Target, DUF2971 domain-containing protein from Gammaproteobacteria: MSNKVEIFNRYTDVTALIDILSKKRMVLLNPNSWDDNNDVYFMASYKEKKKLNTLLALCFTTKYETYHHWSVFAPSSSGVCIRYKKSELKQCLNAVDGVKFKPVIYKEIKALQDSKLALSDVPFLKRYPYKDEEEYRAIYESDSTHVIKEIPFDISIIDRIVLSPWLPDPLVETVKKIIKDIDGCENLQVFKTTLLSNTVWKNTLEKLI

Starting minibinder: GRPPTRVEALIDLMLLLIALVIYVDQNLRSDPADVVAELRRMLNEFKRRNAGHPRLNGFASSAFDGFVRYFRQEAAKL

Here is the predicted structure of the unmutated complex.
Amino acid sequence: MSNKVEIFNRYTDVTALIDILSKKRMVLLNPNSWDDNNDVYFMASYKEKKKLNTLLALCFTTKYETYHHWSVFAPSSSGVCIRYKKSELKQCLNAVDGVKFKPVIYKEIKALQDSKLALSDVPFLKRYPYKDEEEYRAIYESDSTHVIKEIPFDISIIDRIVLSPWLPDPLVETVKKIIKDIDGCENLQVFKTTLLSNTVWKNTLEKLI
Amino acid sequence: GRPPTRVEALIDLMLLLIALVIYVDQNLRSDPADVVAELRRMLNEFKRRNAGHPRLNGFASSAFDGFVRYFRQEAAKL
């Protein structure tokens, strides 16, 4: 059994990061731009059937970083990963009226046919081939029209900022300085991932050969 | 128009750093003097847009100096 600290990771871009940290809030956006057509289709269907004027989303994963997560969700050198403390993020999101924060449940098509589903389950279903994402979704629903939903947070809910493995080393300290220059972020931990270059791995293996 | 806010200048600075990376990746085999001149042009335009933010202009200059050294080292390997 793993004793790892439970976290939520959000992959995004450095420009979004500066905005998030400067304004001290998360932003839920329209999912109509998501890559997965099945998700887009059923989010729109759910909105229509529930007669909502607003349906907005923000997605996280409970997985620790992998090469494939960086490659899929933040492939450029401008990519970042925001690591949230699990309990604190849950408390933050669960306190907001109209927000549902739930894990995605992964089903094979055949298992779906046998399921008893409520309409409320639909935004949190995904096909089984995606199960390795281990996604959690924050969904905002409203009878009023909102283009975005802003959810304020205390910086203390963030465990750390992880910089892209493809960010050139000479820029890392400047990027850290930029992030820590944001009001209230002076003590925020910022690291470049060692995923692609790890001294402990190299030293350990060197000793064995 | 109005001078950029600090948040806008921070975003602009991050965009500068990313543009430097992209340009060098695309021009690693180009004449080094031409590459450095273009990187400096990009830095100077940033400083002009953000003249009201001298601390951020300092960050940009330090990053530029380090990145030019990095570029010259990588180009020399070819």
């Amino acid at each position: 059994m793993s004793n790892k600290v439970e976290i939520f990771n959000r992959y995004t871009d450095v420009t979004a990061l500066i905005d998030i940290l400067s304004k001290k809030r998360m932003v839920l956006l329209n999912p109509n731009s998501w890559d997965d057509n099945n998700d887009v289709y059923f989010m729109a269907s759910y909105k229509e059937k529930k007669k909502l004027n607003t349906l907005l989303a923000l997605c996280f994963t409970t997985k620790y970083e992998t090469y494939h997560h960086w490659s899929v969700f933040a492939p450029s050198s401008s990519g970042v990963c925001i690591r949230y403390k699990k309990s604190e993020l849950k408390q933050c999101l669960n306190a907001v009226d109209g927000v549902k924060f739930k894990p995605v449940i992964y089903k094979e098509i055949k298992a779906l046919q046998d399921s008893k589903l409520a309409l409320s389950d639909v935004p949190f279903l995904k096909r089984y081939p995606y199960k390795d994402e281990e996604e959690y979704r924050a969904i905002y629903e409203s009878d009023s029209t909102h283009v975005i939903k802003e959810i304020p947070f205390d910086i203390s809910i963030i465990d750390r900022i992880v910089l892209s493995p493809w960010l050139p080393d000479p820029l890392v300290e400047t990027v850290k300085k930029i992030i820590k220059d944001i009001d209230g972020c002076e003590n925020l931990q910022v690291f470049k991932t060692t995923l692609l270059s790890n001294t402990v791995w190299k030293n350990t293996l060197e000793k064995l050969i | 128009g109005r001078p950029p806010t600090r948040v806008e200048a921070l975003i602009d600075l991050m965009l500068l750093l990313i543009a430097l990376v992209i340009y060098v990746d695309q021009n690693l085999r180009s004449d080094p003097a031409d590459v450095v001149a273009e990187l400096r042009r990009m830095l100077n335009e940033f400083k002009r847009r953000n003249a009201g933010h001298p601390r951020l202009n300092g960050f940009a200059s330090s990053a530029f100096d380090g990145f030019v050294r990095y570029f010259r080292q990588e180009a020399a390997k070819l």

All structures and binding outcomes were predicted by computation, and none was measured experimentally.

## Step 1: Leu15Ile + Leu17Phe

Engagement with the target was predicted to fade sharply in the Leu15Ile + Leu17Phe variant. In helix 1 of the binder, Leu15 had packed against target Thr15, and Leu17 against target Leu171. The variant could not be placed reliably, leaving it unclear whether the β-branched isoleucine or the larger aromatic ring was responsible. The starting design remained the parent.

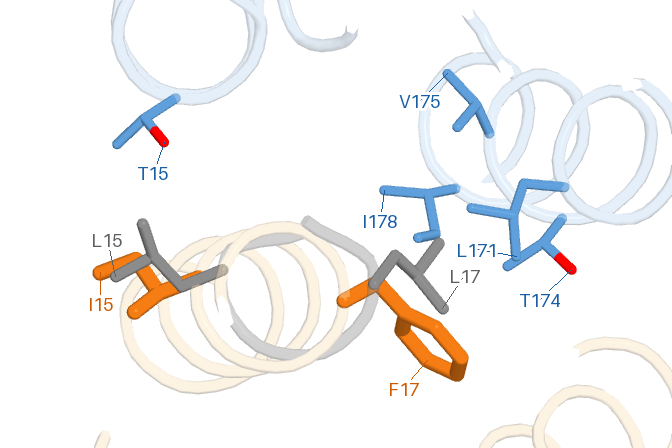
Leu15Ile + Leu17Phe near target Thr15 and Leu171, with old side chains in gray, new ones in orange and target residues in blue. Dashes in these pictures mark polar contacts in a single prediction; the description keeps to bonds found in a majority of the models.

## Step 2: Val21Phe + Leu56Ile

The Val21Phe + Leu56Ile variant looked like a worse binder than the parent in the prediction. In helix 1, Phe21 retained valine's contact with target Pro168, while in helix 3, Ile56 lost a marginal contact with target Asp181. Binder Arg6, Ala63 and Phe67 also lost contacts, suggesting a shifted fit.

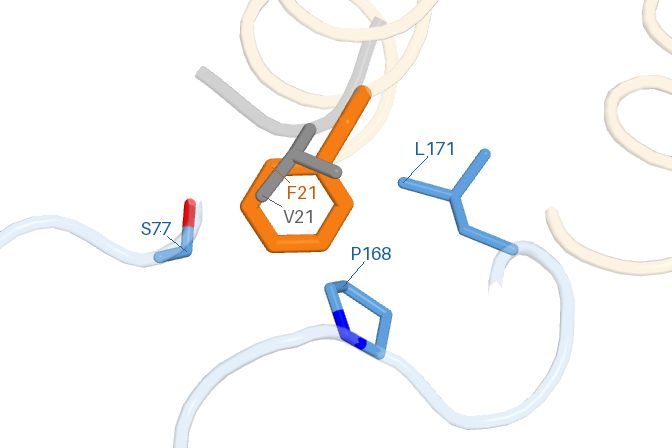
Val21Phe beside target Ser77, Pro168 and Leu171.

## Step 3: Val7Leu + Ala63Leu

According to the prediction, Val7Leu + Ala63Leu made the binder much worse at holding the target. Val7 in helix 1 had rested on target Ser22, and Ala63 in helix 3 on target Thr174. Both side chains grew, but no dependable binding geometry emerged, and neither could be blamed individually.

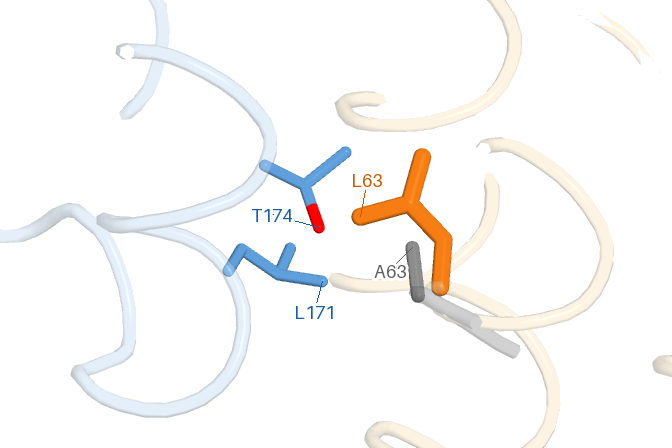
Ala63Leu overlaid on the parent's pose, near target Leu171 and Thr174.

## Step 4: Leu15Ser + Arg55His

With Leu15Ser + Arg55His in the binder, predicted affinity fell steeply. Arg55 in helix 3 had formed a salt bridge with target Asp181, which the shorter, mostly neutral histidine scarcely reached. Ser15 only grazed target Thr15, and binder Leu17 lost target Leu171. Loss of the charge pair plausibly contributed.

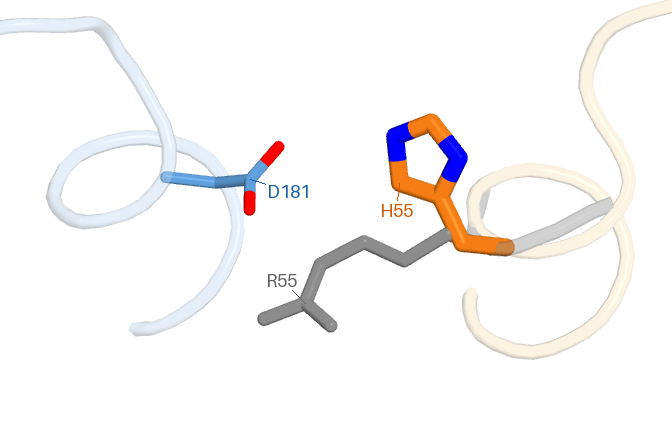
Arg55His beside target Asp181.

## Step 5: Leu10Ala + Leu17Glu

Modelled engagement weakened greatly with Leu10Ala + Leu17Glu. These helix 1 leucines had contacted target Ile18 and Leu171, respectively, and the variant had no reliable placement. Trimming one hydrophobic side chain and charging the other probably suited this nonpolar surface poorly.

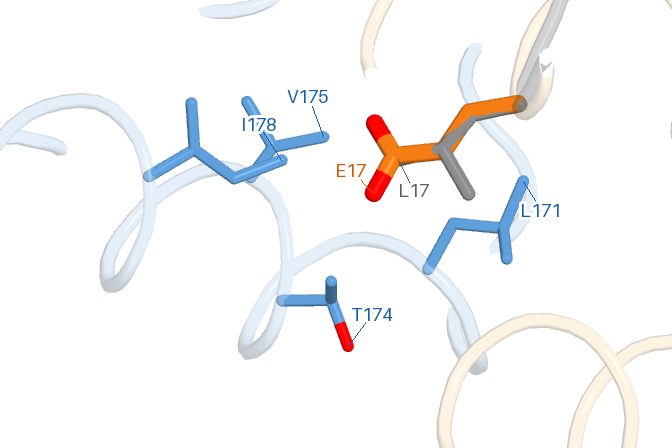
Leu17Glu overlaid on the parent's pose, near target Leu171, Val175 and Ile178.

## Step 6: Val7Asn + Arg55Leu

The Val7Asn + Arg55Leu variant was predicted to be a far poorer binder than the parent. Leucine could not reproduce the salt bridge from Arg55 to target Asp181, and asparagine put a polar amide where valine had met target Ser22. Either could have mattered, but the new contacts were unresolved.

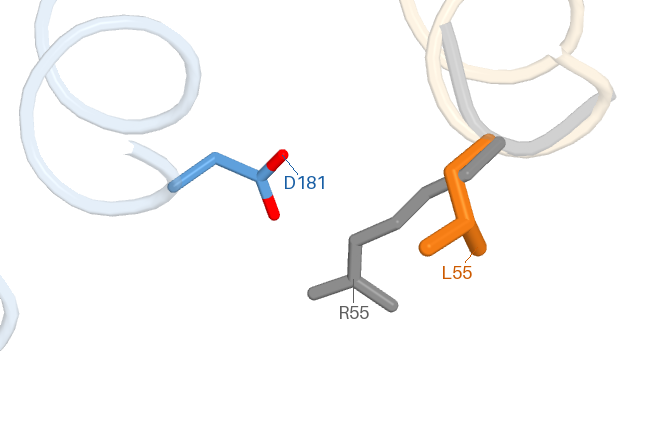
Arg55Leu superimposed on the parent's pose, beside target Asp181.

## Step 7: Leu13Lys + Ala63Asp

In the prediction, Leu13Lys + Ala63Asp left the binder much less able to hold the target. Leu13 in helix 1 had lain against target Ile178, and Ala63 against target Thr174. No credible complex was obtained, possibly because burying charges at these packed positions was costly.

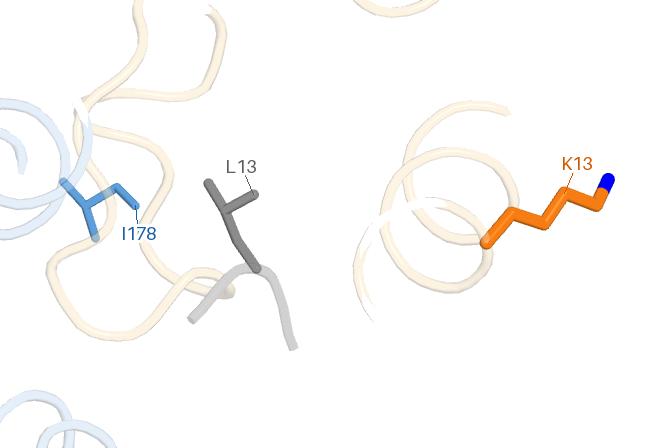
Leu13Lys overlaid on the parent's pose, beside target Ile178.

## Step 8: Leu15Gln + Asn44Asp

When Leu15Gln + Asn44Asp was introduced, predicted affinity rose, and the variant became the parent. Gln15 only brushed target Thr15, where leucine had packed, and position 44 in helix 2 made no stable target contact before or after. A polar residue may have suited the interface edge, but the contacts did not explain the gain.

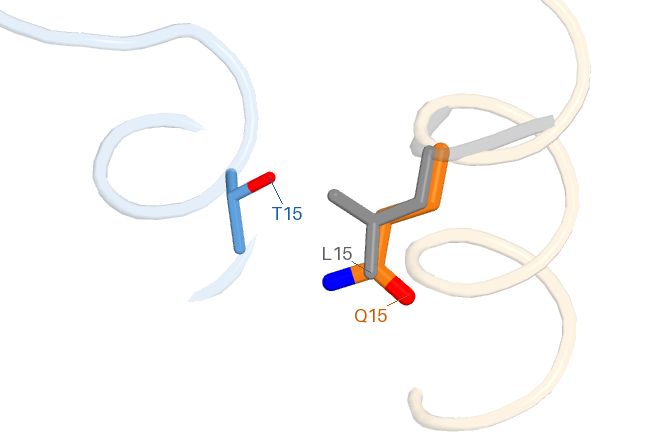
Leu15Gln beside target Thr15.

## Step 9: Arg6His + Phe59Lys

The Arg6His + Phe59Lys variant's computed engagement dropped far below the new parent's. Arg6 in helix 1 had formed salt bridges with target Asp181 and Asp183 and a hydrogen bond to the Asp181 backbone, all of which histidine lost. Phe59 in helix 3 had packed against target Lys177 and Asp181, which lysine hardly touched. Both substitutions thus appeared to loosen the same patch.

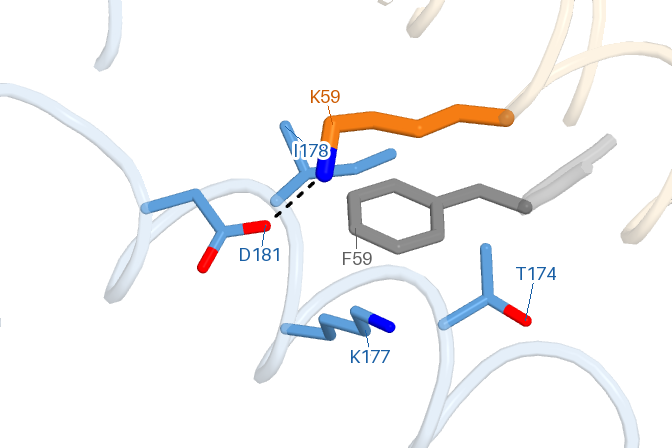
Phe59Lys near target Lys177, Ile178 and Asp181.

## Step 10: Arg6Leu + Val7Trp

As modelled, Arg6Leu + Val7Trp looked like a much worse binder than the parent. Leucine removed the charge that had paired with target Asp181 and Asp183, and tryptophan added bulk where valine had met target Ser22. Without a trustworthy pose, lost attraction and crowding remained only possible explanations.

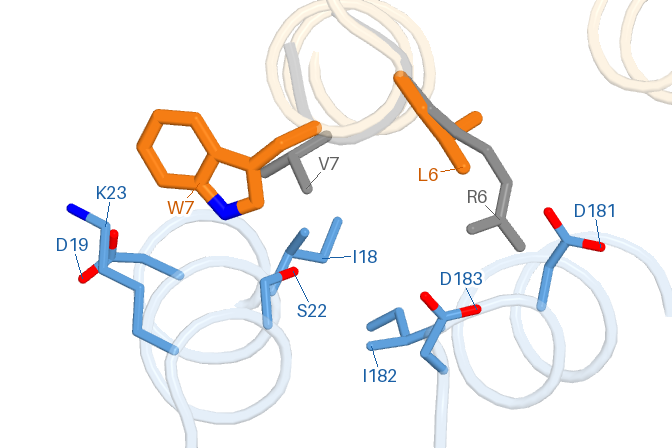
Arg6Leu + Val7Trp superimposed on the parent's pose, near target Ser22, Asp181 and Asp183.

## Step 11: Arg6Ser + Leu10Ile

Arg6Ser + Leu10Ile was predicted to make the binder far worse at holding the target. In this parent, Leu10 contacted target Ile178, and isoleucine may have fitted differently there. The short, neutral serine could not replace arginine's salt bridges. The variant's own binding geometry was uncertain.

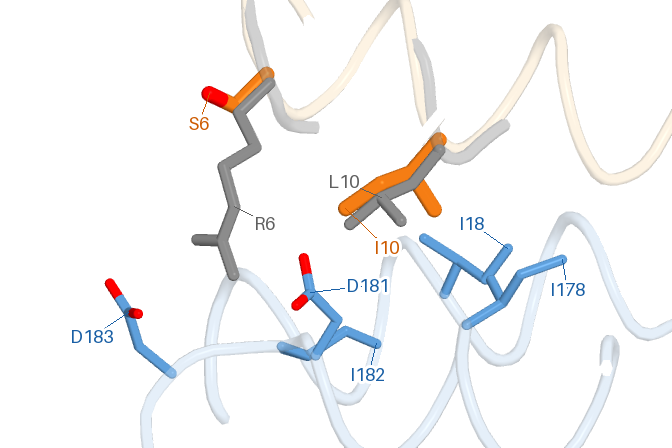
Arg6Ser + Leu10Ile overlaid on the parent's pose, near target Ile18, Ile178, Asp181 and Asp183.

## Step 12: Ile18Asn + Phe67Pro

Introducing Ile18Asn + Phe67Pro greatly lowered predicted affinity. Binder Ile18 in helix 1 had packed against target Ser78, which asparagine only skimmed. In helix 3, Pro67 kept phenylalanine's contact with target Leu171 but lost target Pro168. Proline lacks a backbone amide hydrogen and may have distorted the helix, consistent with the contacts that rearranged elsewhere.

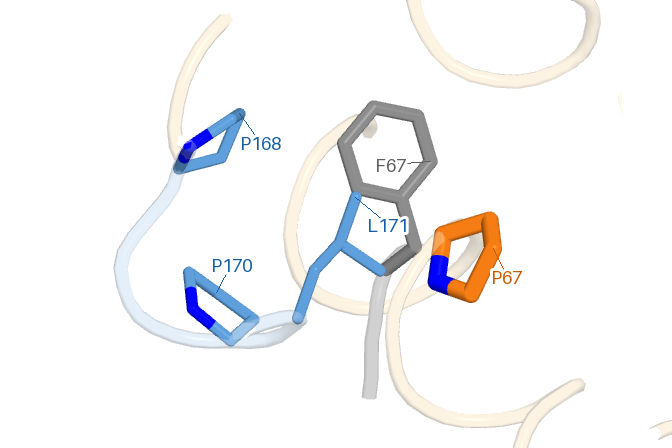
Phe67Pro near target Pro168, Pro170 and Leu171.

## Step 13: Ile11Ala + Glu45Arg

Engagement was expected to fade severely with Ile11Ala + Glu45Arg. Ile11 in helix 1 had contacted target Ile18, whereas Glu45 in helix 2 had no persistent target partner. Lost hydrophobic packing was the simpler explanation, although the variant was not confidently positioned and the charge reversal could also have contributed.

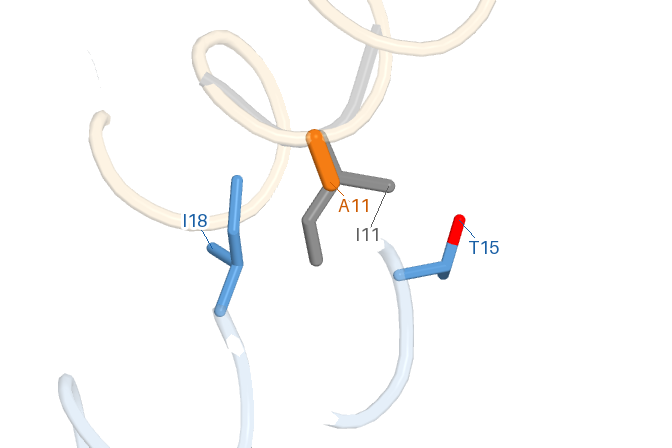
Ile11Ala beside target Thr15 and Ile18.

## Step 14: Val7Asn + Ile11Gln

The Val7Asn + Ile11Gln variant appeared, by computation, to bind far more poorly than the parent. Asn7 traded valine's packing on target Ser22 for glancing contacts. Gln11 still met target Ile18, and both it and binder Gln15 gained hydrogen bonds to target Thr15. These may not have repaid the cost of desolvating polar groups and losing other contacts, including the bridge from binder Arg6 to target Asp183.

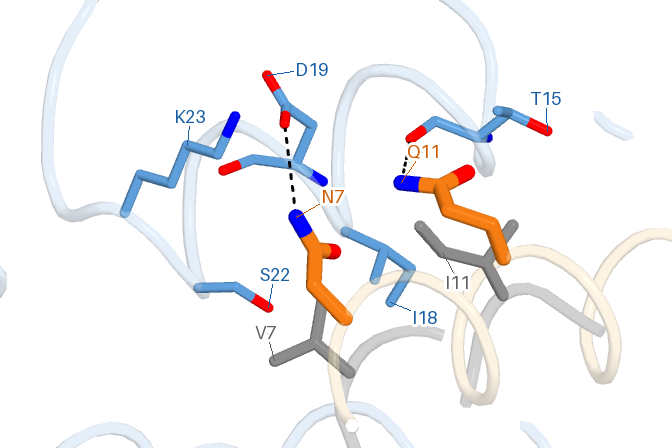
Val7Asn + Ile11Gln near target Thr15, Ile18 and Ser22.

## Step 15: Glu45Gly + Ser62Glu

According to the prediction, Glu45Gly + Ser62Glu improved the binder's hold on the target, and both substitutions were carried forward. Ser62 in helix 3 had made no stable target contact, whereas the longer, acidic glutamate formed a salt bridge with target Lys177. Position 45 stayed off the interface, and binder Met14 lost target Ile178. The new charge pair was a likely contributor, though it was not tested alone.

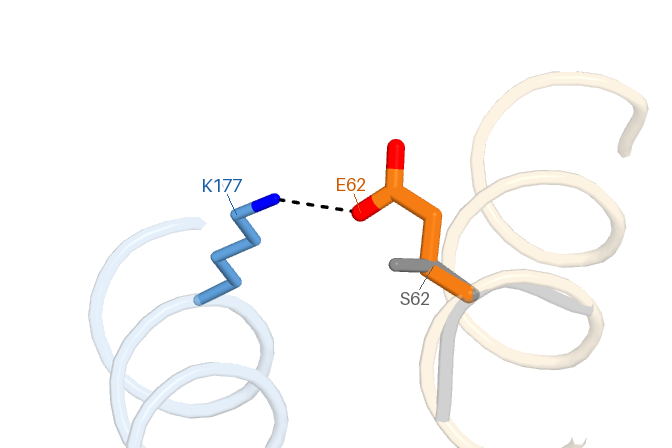
Ser62Glu beside target Lys177.

## Step 16: Ala63Leu + Phe67Ala

With Ala63Leu + Phe67Ala, predicted affinity increased, and this variant became the parent. Leu63 kept the contact with target Thr174 and also reached target Ile178. Ala67 gave up phenylalanine's packing on target Pro168 and only grazed target Leu171. Among other shifts, binder Met14 regained target Ile178 and binder Leu17 reached target Leu167. Because Ala63Leu had fared badly alongside Val7Leu, removing the ring one helical turn away may have made room for leucine, although Val7Leu could equally have caused the earlier loss.

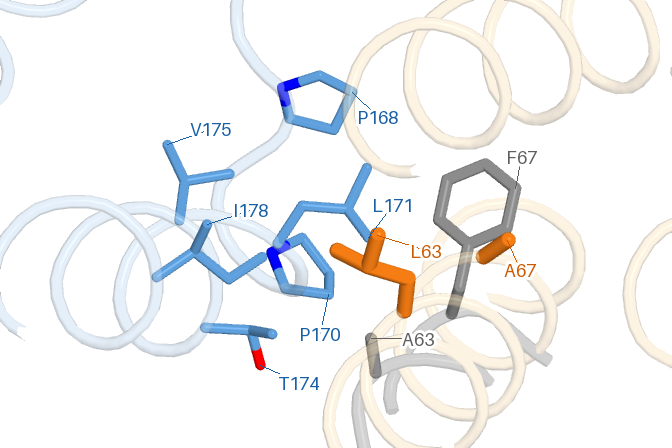
Ala63Leu + Phe67Ala near target Pro168, Leu171, Thr174 and Ile178.

## Step 17: Arg6Lys + Phe59Leu

Predicted engagement remained about steady with Arg6Lys + Phe59Leu, and the parent was retained. Lys6 preserved the salt bridge and backbone hydrogen bond to target Asp181 and added a bridge to target Asp183. Leu59 still packed against target Lys177 and Ile178, though no longer Asp181. Conserving charge at one position and hydrophobicity at the other apparently sufficed.

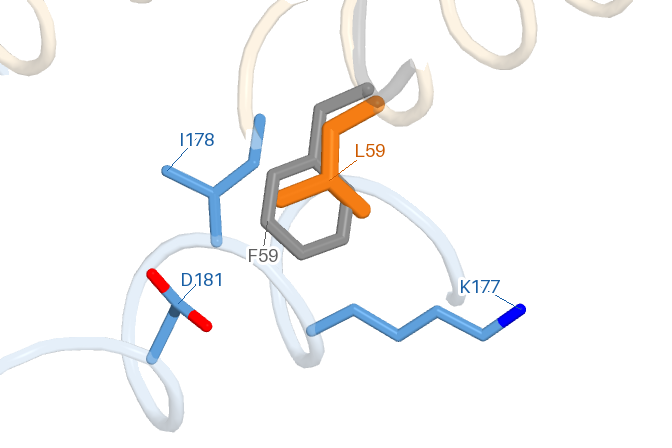
Phe59Leu near target Lys177, Ile178 and Asp181.

## Final design and target preferences

The best design came from step 16 and was predicted to bind far better than the start, with a confidently modelled interface. It carried Leu15Gln + Asn44Asp + Glu45Gly + Ser62Glu + Ala63Leu + Phe67Ala.

Final sequence: GRPPTRVEALIDLMQLLIALVIYVDQNLRSDPADVVAELRRMLDGFKRRNAGHPRLNGFASELFDGAVRYFRQEAAKL

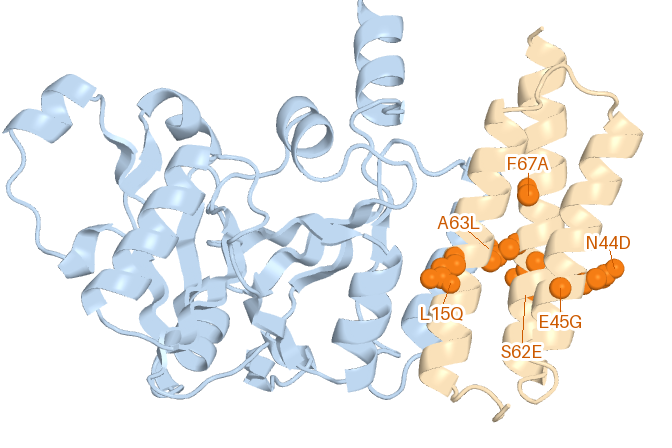
The final complex, with the target in pale blue, the binder in pale orange and side chains that differ from the start as orange spheres.

The predictions favored a hydrophobic face built from binder helices 1 and 3. Leu10, Ile11 and Met14 covered target Ile18, while binder Leu13, Met14, Phe59 and Leu63 surrounded target Ile178. Binder Leu17 met target Leu167, Leu171 and Val175, and binder Val21 and Tyr70 met target Pro168. Aliphatic residues at binder positions 7 and 18 rested on target Ser22 and Ser78.

Around this face, complementary charges were favored: arginine or lysine at binder position 6 and arginine at 55 for target Asp181, and glutamate at 62 for target Lys177. The binder tolerated glutamine at 15 and leucine at 59, and leucine at 63 was favored together with alanine at 67.

The predictions argued against removing the positive charge at 6 or 55, putting polar or charged residues in the hydrophobic face, trimming 10 or 11 to alanine, and placing proline in helix 3. No variant that replaced Val7 fared well. Because every step changed two residues, these preferences for individual positions remained inferences.